Side-chain edits in a minibinder against a RelE/ParE family toxin

The target was a type II toxin-antitoxin system RelE/ParE family toxin from Gammaproteobacteria, or possibly one domain of it: MCAEKTEQQEVDVYMSRRFEKYFDSLTEPEQKEVDEQIELIMDNPEIGEKKKGDLDFLRVHKFRMNNQQYLLAYSWVEQKVKIYLLSMGSHENFYDDQKRHRKADLRLIS

The starting design was a 69-residue minibinder: EIRHRLRMHSGGRRSEFVFTKSNIDEEALRRLAKLKQWRLGYRIISRVLGLSPAEAAEVEARLRRFRAQ

The site combined an exposed target strand (Asp12 to Met15), the loop preceding it, and a helical surface where acidic residues surrounded Ile38 and Met42. The binder's first strand paired with the target strand, while its second helix and the loop before it lay against the helical surface. All structures and outcomes were computed rather than measured, with each effect obtained by comparing predicted interfaces. Each design was made from, and compared with, the best one so far, called the template.

The edit H9F, in the binder's first strand, left predicted binding about the same. Like histidine, phenylalanine lay against target Tyr14 and kept the backbone hydrogen bonds to target Val13 and Met15. It also reached target Asp12, and binder Gly11 gained a backbone hydrogen bond to target Glu20, but these additions brought no clear benefit. The starting design remained the template.

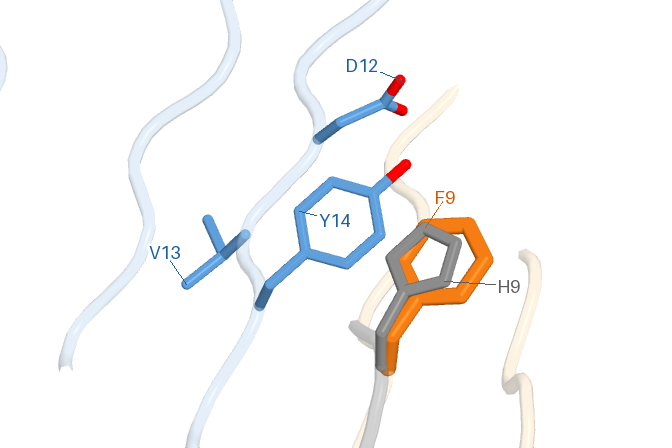
The H9F edit, with the old side chain in gray, the new one in orange, and target Asp12, Val13 and Tyr14 in blue. Here and below, any dashes link polar atoms that lie close in one sampled model; only those that persist from model to model count as bonds in the text.

Combining R43K in the second helix with R64L in the third had a neutral predicted effect. Binder Arg43 had formed salt bridges with target Glu36 and Glu39, which lysine only grazed. Leu64 gave up the salt bridge to target Glu28, and binder Lys36 no longer rested against target Asp24. The lost ion pairs seemed dispensable, perhaps because water competes well for exposed charges.

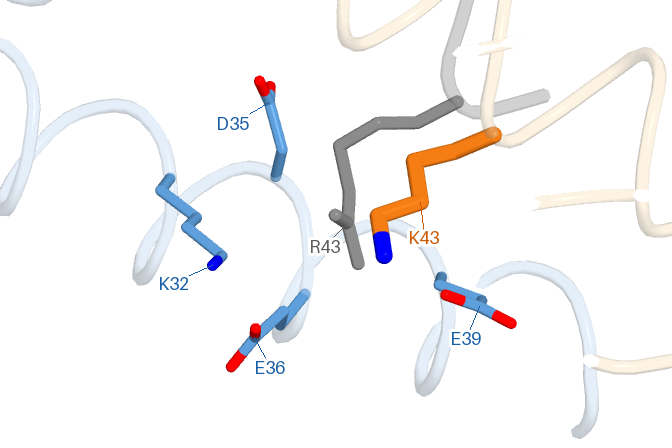
The R43K edit beside target Lys32, Asp35, Glu36 and Glu39.

The design carrying R5E in the first strand and R39E in the second helix was a poorer predicted binder. In the template, Arg5 had paired with target Glu10, and Arg39 with target Glu28. The variant could not be placed reliably, so its contacts were unknown. Repulsion between the new carboxylates and the acidic target was a plausible cause, although neither edit was tested alone.

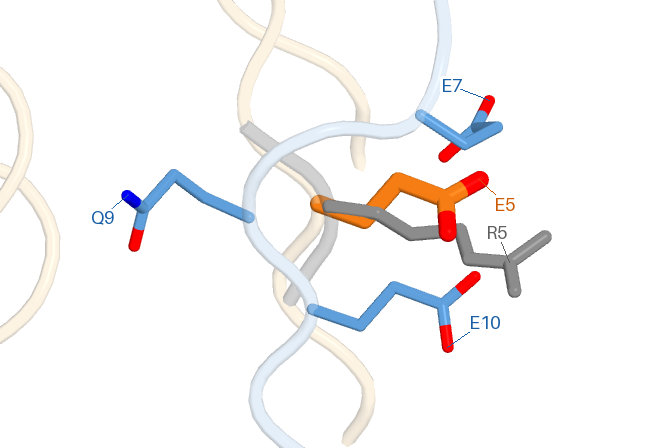
The R5E edit, superimposed on the template's pose, near target Glu7, Gln9 and Glu10.

With L40A, in the second helix, the modelled interface deteriorated. Binder Leu40 had made a hydrophobic contact with target Ile38, and no dependable binding arrangement emerged without it. The methyl group of alanine was probably too small to cover this nonpolar patch.

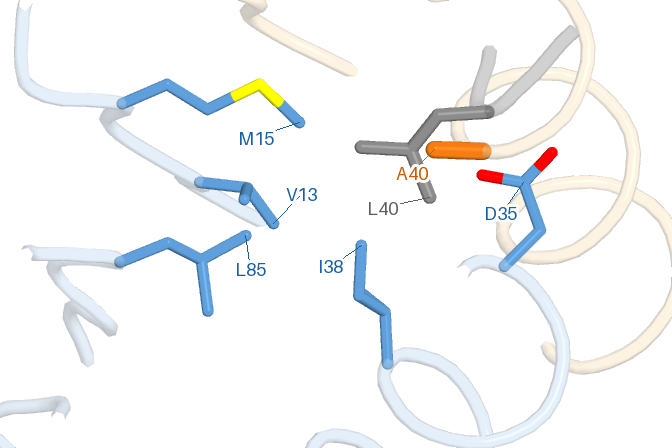
The L40A edit among target Val13, Met15, Asp35, Ile38 and Leu85.

Together, the second-helix edits L40R and R43E were predicted to impair binding. One put a charge where leucine had met target Ile38, and the other put an acid where arginine had paired with target Glu36 and Glu39. The variant's position on the target was uncertain. Burial of a charge, repulsion between acids, or both could have been responsible.

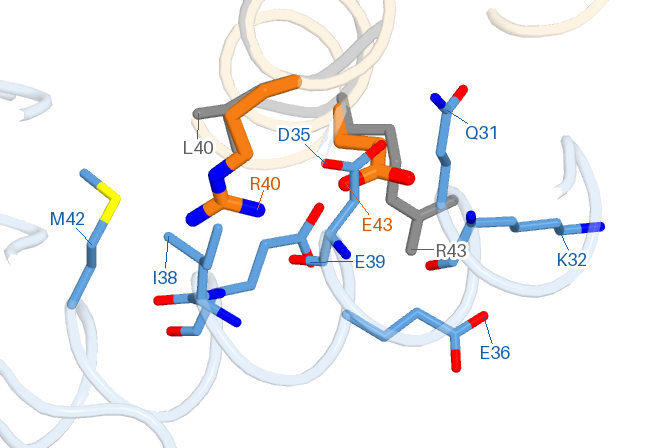
The L40R and R43E edits, superimposed on the template's pose, with target residues including Glu36, Ile38, Glu39 and Met42.

R43Q made no appreciable difference to predicted binding. Glutamine is polar but uncharged, so it could not reproduce the salt bridges from binder Arg43 to target Glu36 and Glu39. The result suggested that a positive charge was not essential here, although the variant's placement was too uncertain to show what took over. The template kept arginine.

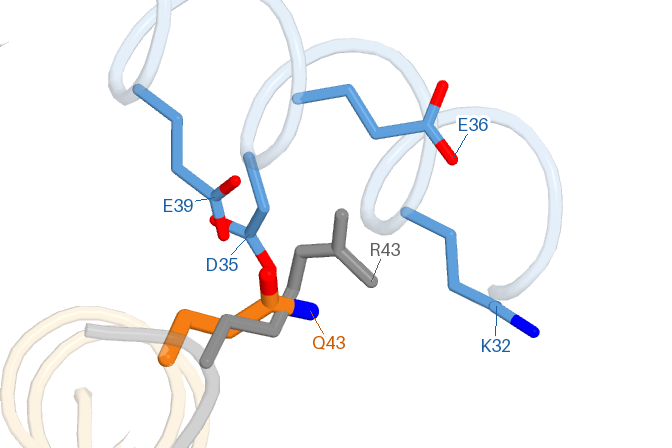
The R43Q edit facing target Lys32, Asp35, Glu36 and Glu39.

For L6M in the first strand with R39V in the second helix, the predicted effect was negative. Binder Leu6 had rested on target Val11, while Arg39 had stretched along target Lys32 and Asp35 and paired with Glu28. No reliable pose was obtained. Valine is short and, being branched near the backbone, poorly suited to helices, which may have mattered, but the more flexible methionine could also have contributed.

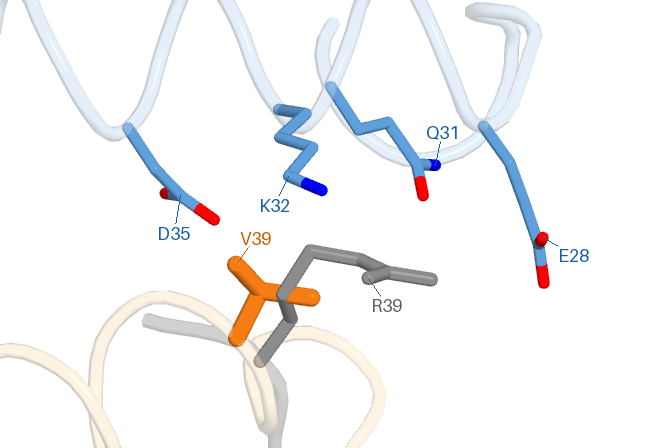
The R39V edit near target Glu28, Gln31, Lys32 and Asp35.

The first-strand edit R7S left the design level with the template. Serine lost the arginine's salt bridges to target Glu10 and Asp12, but stayed in contact with Asp12 and formed a hydrogen bond to it. The backbone hydrogen bonds to target Val11 and Val13 persisted, suggesting that strand pairing mattered more here than charge.

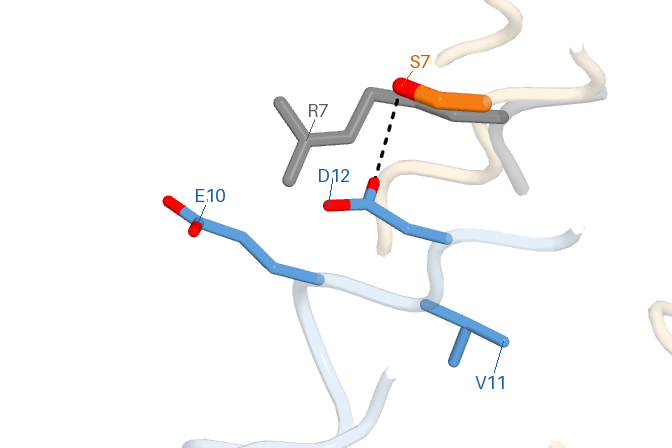
The R7S edit opposite target Glu10, Val11 and Asp12.

R64H, in the third helix, was predicted neither to improve nor to impair binding. Histidine made no lasting contact with the target, so the salt bridge to target Glu28 disappeared. Elsewhere, binder Ile2 met target Gln9, and the backbone of binder Gly11 bonded to target Glu20. As in the design containing R64L, this salt bridge appeared expendable.

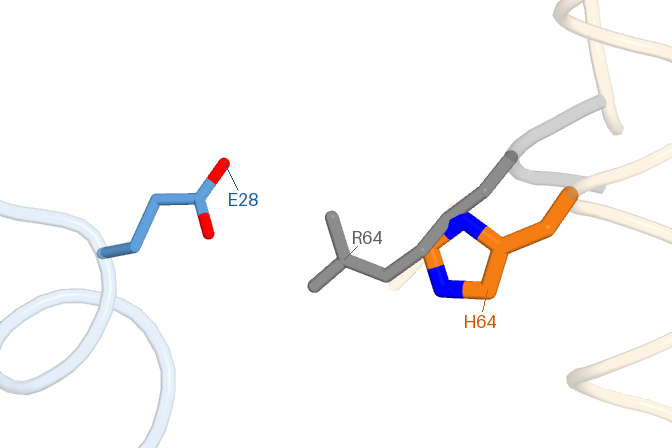
The R64H edit with target Glu28.

L40Q yielded a poorer predicted binder. Glutamine is close to leucine in size, but it brought a polar amide to the position that had touched target Ile38, and the variant had no well-defined pose. Taken with the alanine and arginine designs, this implied that binder position 40 needed both bulk and nonpolar character.

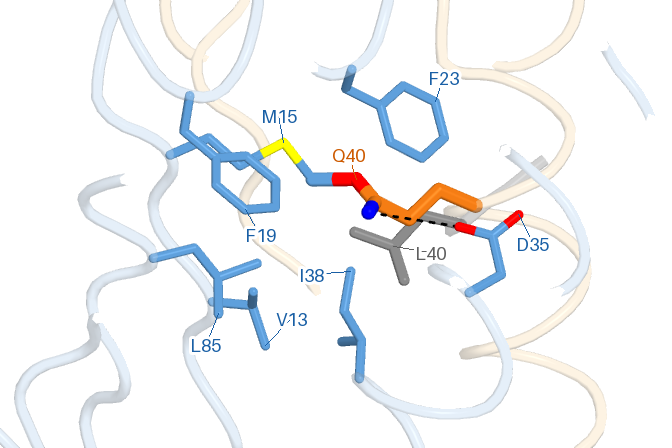
The L40Q edit with surrounding target residues, including Met15, Phe19, Phe23 and Ile38.

When H9F was paired with K36R, in the loop before the second helix, predicted binding was essentially unchanged. Binder Phe9 again contacted target Asp12 and Tyr14 while preserving the strand pairing. Arg36 lay against target Asp24 and formed a salt bridge with it, just as lysine had. Both replacements largely repeated existing interactions, and neither was carried forward.

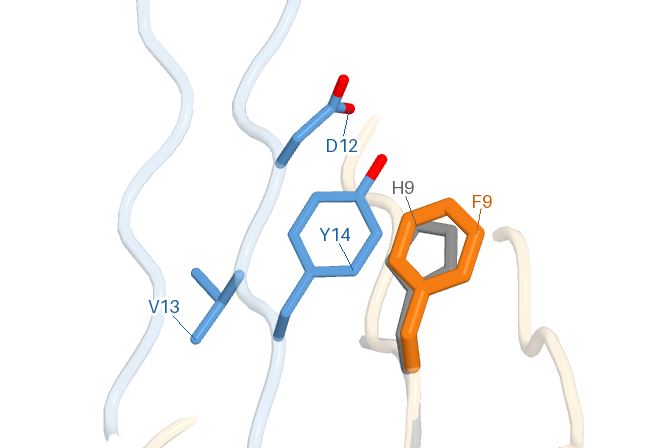
The H9F edit of the paired design beside target Asp12, Val13 and Tyr14.

With Q37H, in the same loop, the modelled interface improved. Glutamine had contacted only target Met15, whereas histidine also reached target Phe23 and Glu20 and formed a hydrogen bond to the latter. An imidazole ring offers a flat face and polar nitrogens, which probably suited this mixture of nonpolar and acidic neighbours. Binder Ile2 gained contact with target Gln9, while binder Met8 and Arg39 lost contact with target Met15 and Asp35, respectively. This design became the template.

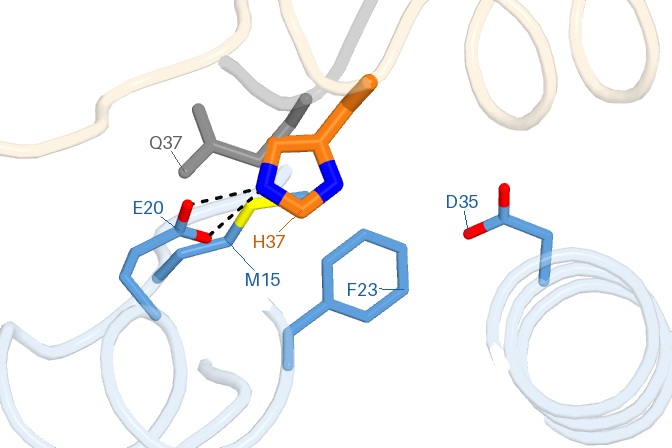
The Q37H edit among target Met15, Glu20, Phe23 and Asp35.

The predicted effect of R7K on the new template was negligible. Lysine retained the salt bridge to target Glu10 and the backbone bonds to target Val11 and Val13, and it touched target Asp12 without the former ion pair. As with serine, the preserved backbone pairing seemed sufficient, and the template kept Arg7.

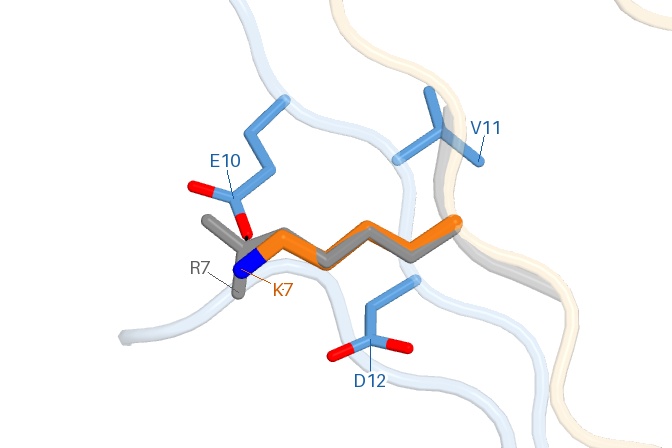
The R7K edit opposite target Glu10, Val11 and Asp12.

R39Y, in the second helix, produced a far better predicted binder. Arginine had lain against target Glu28 and Lys32, forming a salt bridge with Glu28. Tyrosine instead spread across target Lys32, Asp35 and Glu36 and formed a hydrogen bond to Glu36. Its broad, uncharged ring may have fitted the helical surface more closely while removing a positive charge beside target Lys32. Binder Leu40 also gained contact with target Met42, although binder Arg64 came near the like charge of target Lys32. The edit joined Q37H in the template.

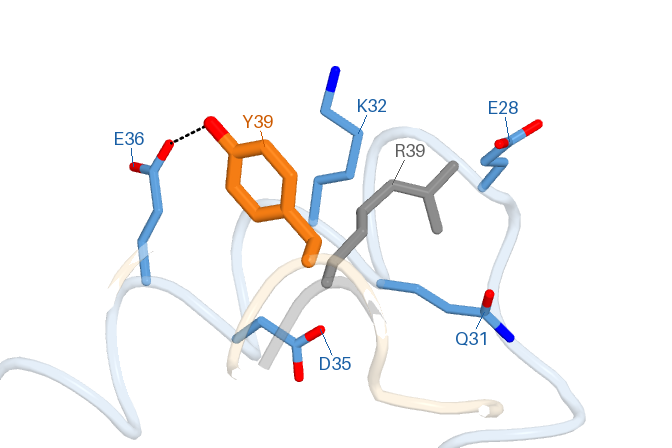
The R39Y edit alongside target Glu28, Gln31, Lys32, Asp35 and Glu36.

Y39G was predicted to impair binding severely. Glycine kept only a marginal contact with target Asp35, losing the tyrosine's coverage of target Lys32 and Glu36 and its hydrogen bond. This supported a major role for the ring, though glycine may also have destabilized the binder's helix. Tyr39 was retained.

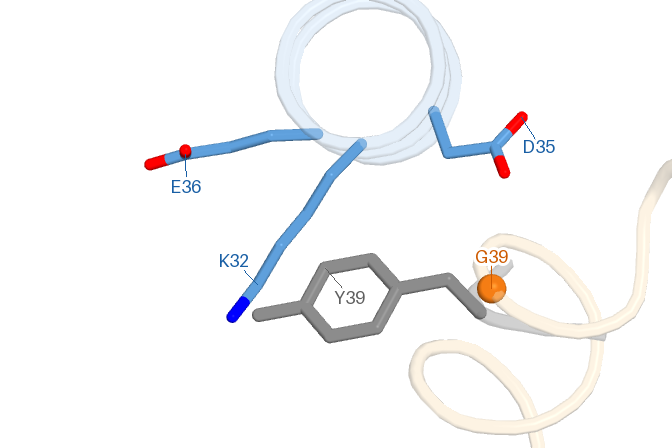
The Y39G edit facing target Lys32, Asp35 and Glu36.

The loop edits R3L and D25P together had a positive predicted effect. Binder Arg3 had contacted target Thr6 and paired through its backbone with target Gln9, whereas leucine only brushed target Glu7 and Gln8. Binder Arg5 also lost its backbone bond to target Gln9, and position 25 had no persistent target contact before or after. The contacts did not explain the gain. Proline might have stiffened its loop, but the two contributions could not be separated, and both edits entered the template.

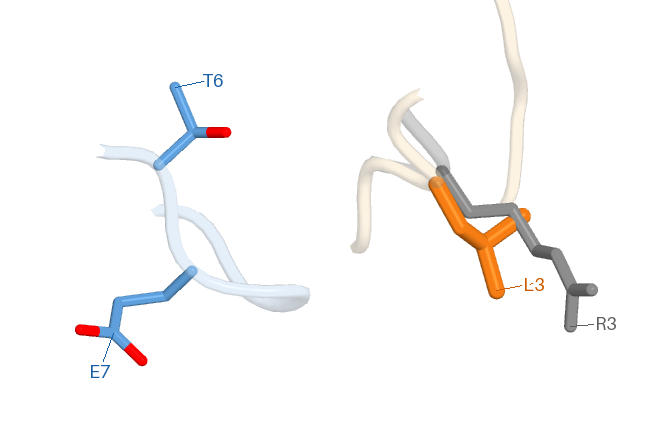
The R3L edit near target Thr6 and Glu7.

After R5K, in the first strand, the modelled interface was about as good as before. In this template, Arg5 formed backbone hydrogen bonds with target Gln8 and Glu10 and leaned on Gln9. Lysine kept those bonds and exchanged the Gln9 contact for a salt bridge with target Glu7. The exchange offered no evident advantage and was not adopted.

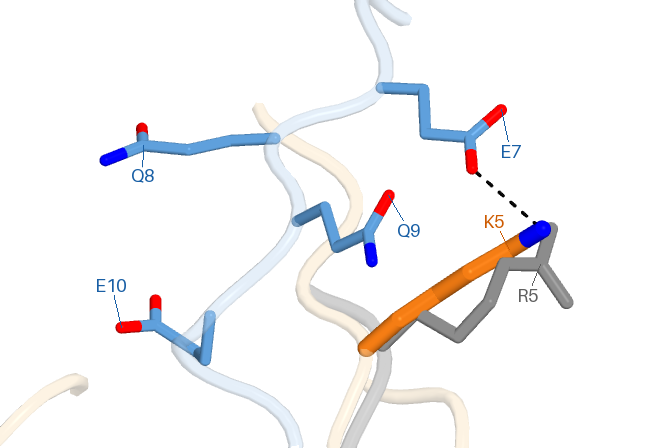
The R5K edit beside target Glu7, Gln8, Gln9 and Glu10.

The best design overall carried R3L, D25P, Q37H and R39Y, and was a far better predicted binder than the starting design, with a confidently modelled interface: EILHRLRMHSGGRRSEFVFTKSNIPEEALRRLAKLKHWYLGYRIISRVLGLSPAEAAEVEARLRRFRAQ

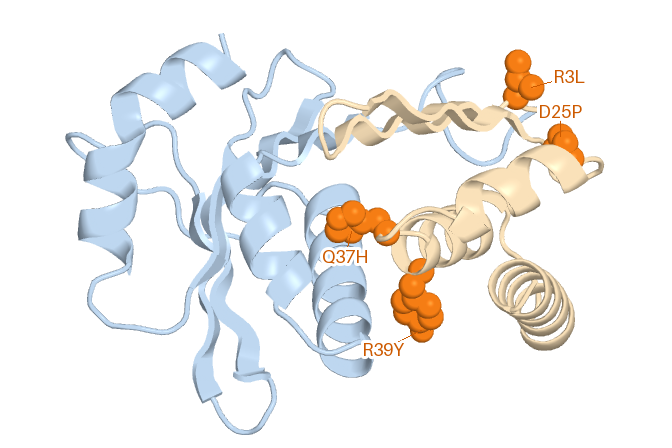
The final complex, with the target in pale blue, the binder in pale orange, and side chains that differ from the start as orange spheres.

Taken together, the predictions favored a binder that paired with the target's exposed strand and covered the adjacent helical surface. Along the binder strand, positions 5, 7 and 9 supplied backbone hydrogen bonds and tolerated some variation: lysine at 5, serine or lysine at 7, and phenylalanine at 9. The clearest gains came from rings, with tyrosine at 39 lying across target Lys32, Asp35 and Glu36, and histidine at 37 against target Met15 and Phe23. Their packing appeared more consistent than their hydrogen bonds, since in the final model His37 bonded to target Asp35 instead of Glu20, and Tyr39 no longer bonded to Glu36. Position 40 called for a bulky nonpolar side chain, leucine, against target Ile38 and Met42. Binder Leu3 and Pro25 were favored as a pair, for reasons that remained unclear.

Around this core, binder Lys36, Arg43 and Arg47 complemented target Asp24, Glu39 and Asp43, although the salt bridges from binder positions 7, 43 and 64 could be lost at little predicted cost. The predictions argued against a small or polar residue at 40 and glycine at 39. With less certainty, because the edits came in pairs, they also disfavored arginine at 40, methionine at 6 combined with valine at 39, and new acidic side chains at 5, 39 or 43 facing this already acidic target.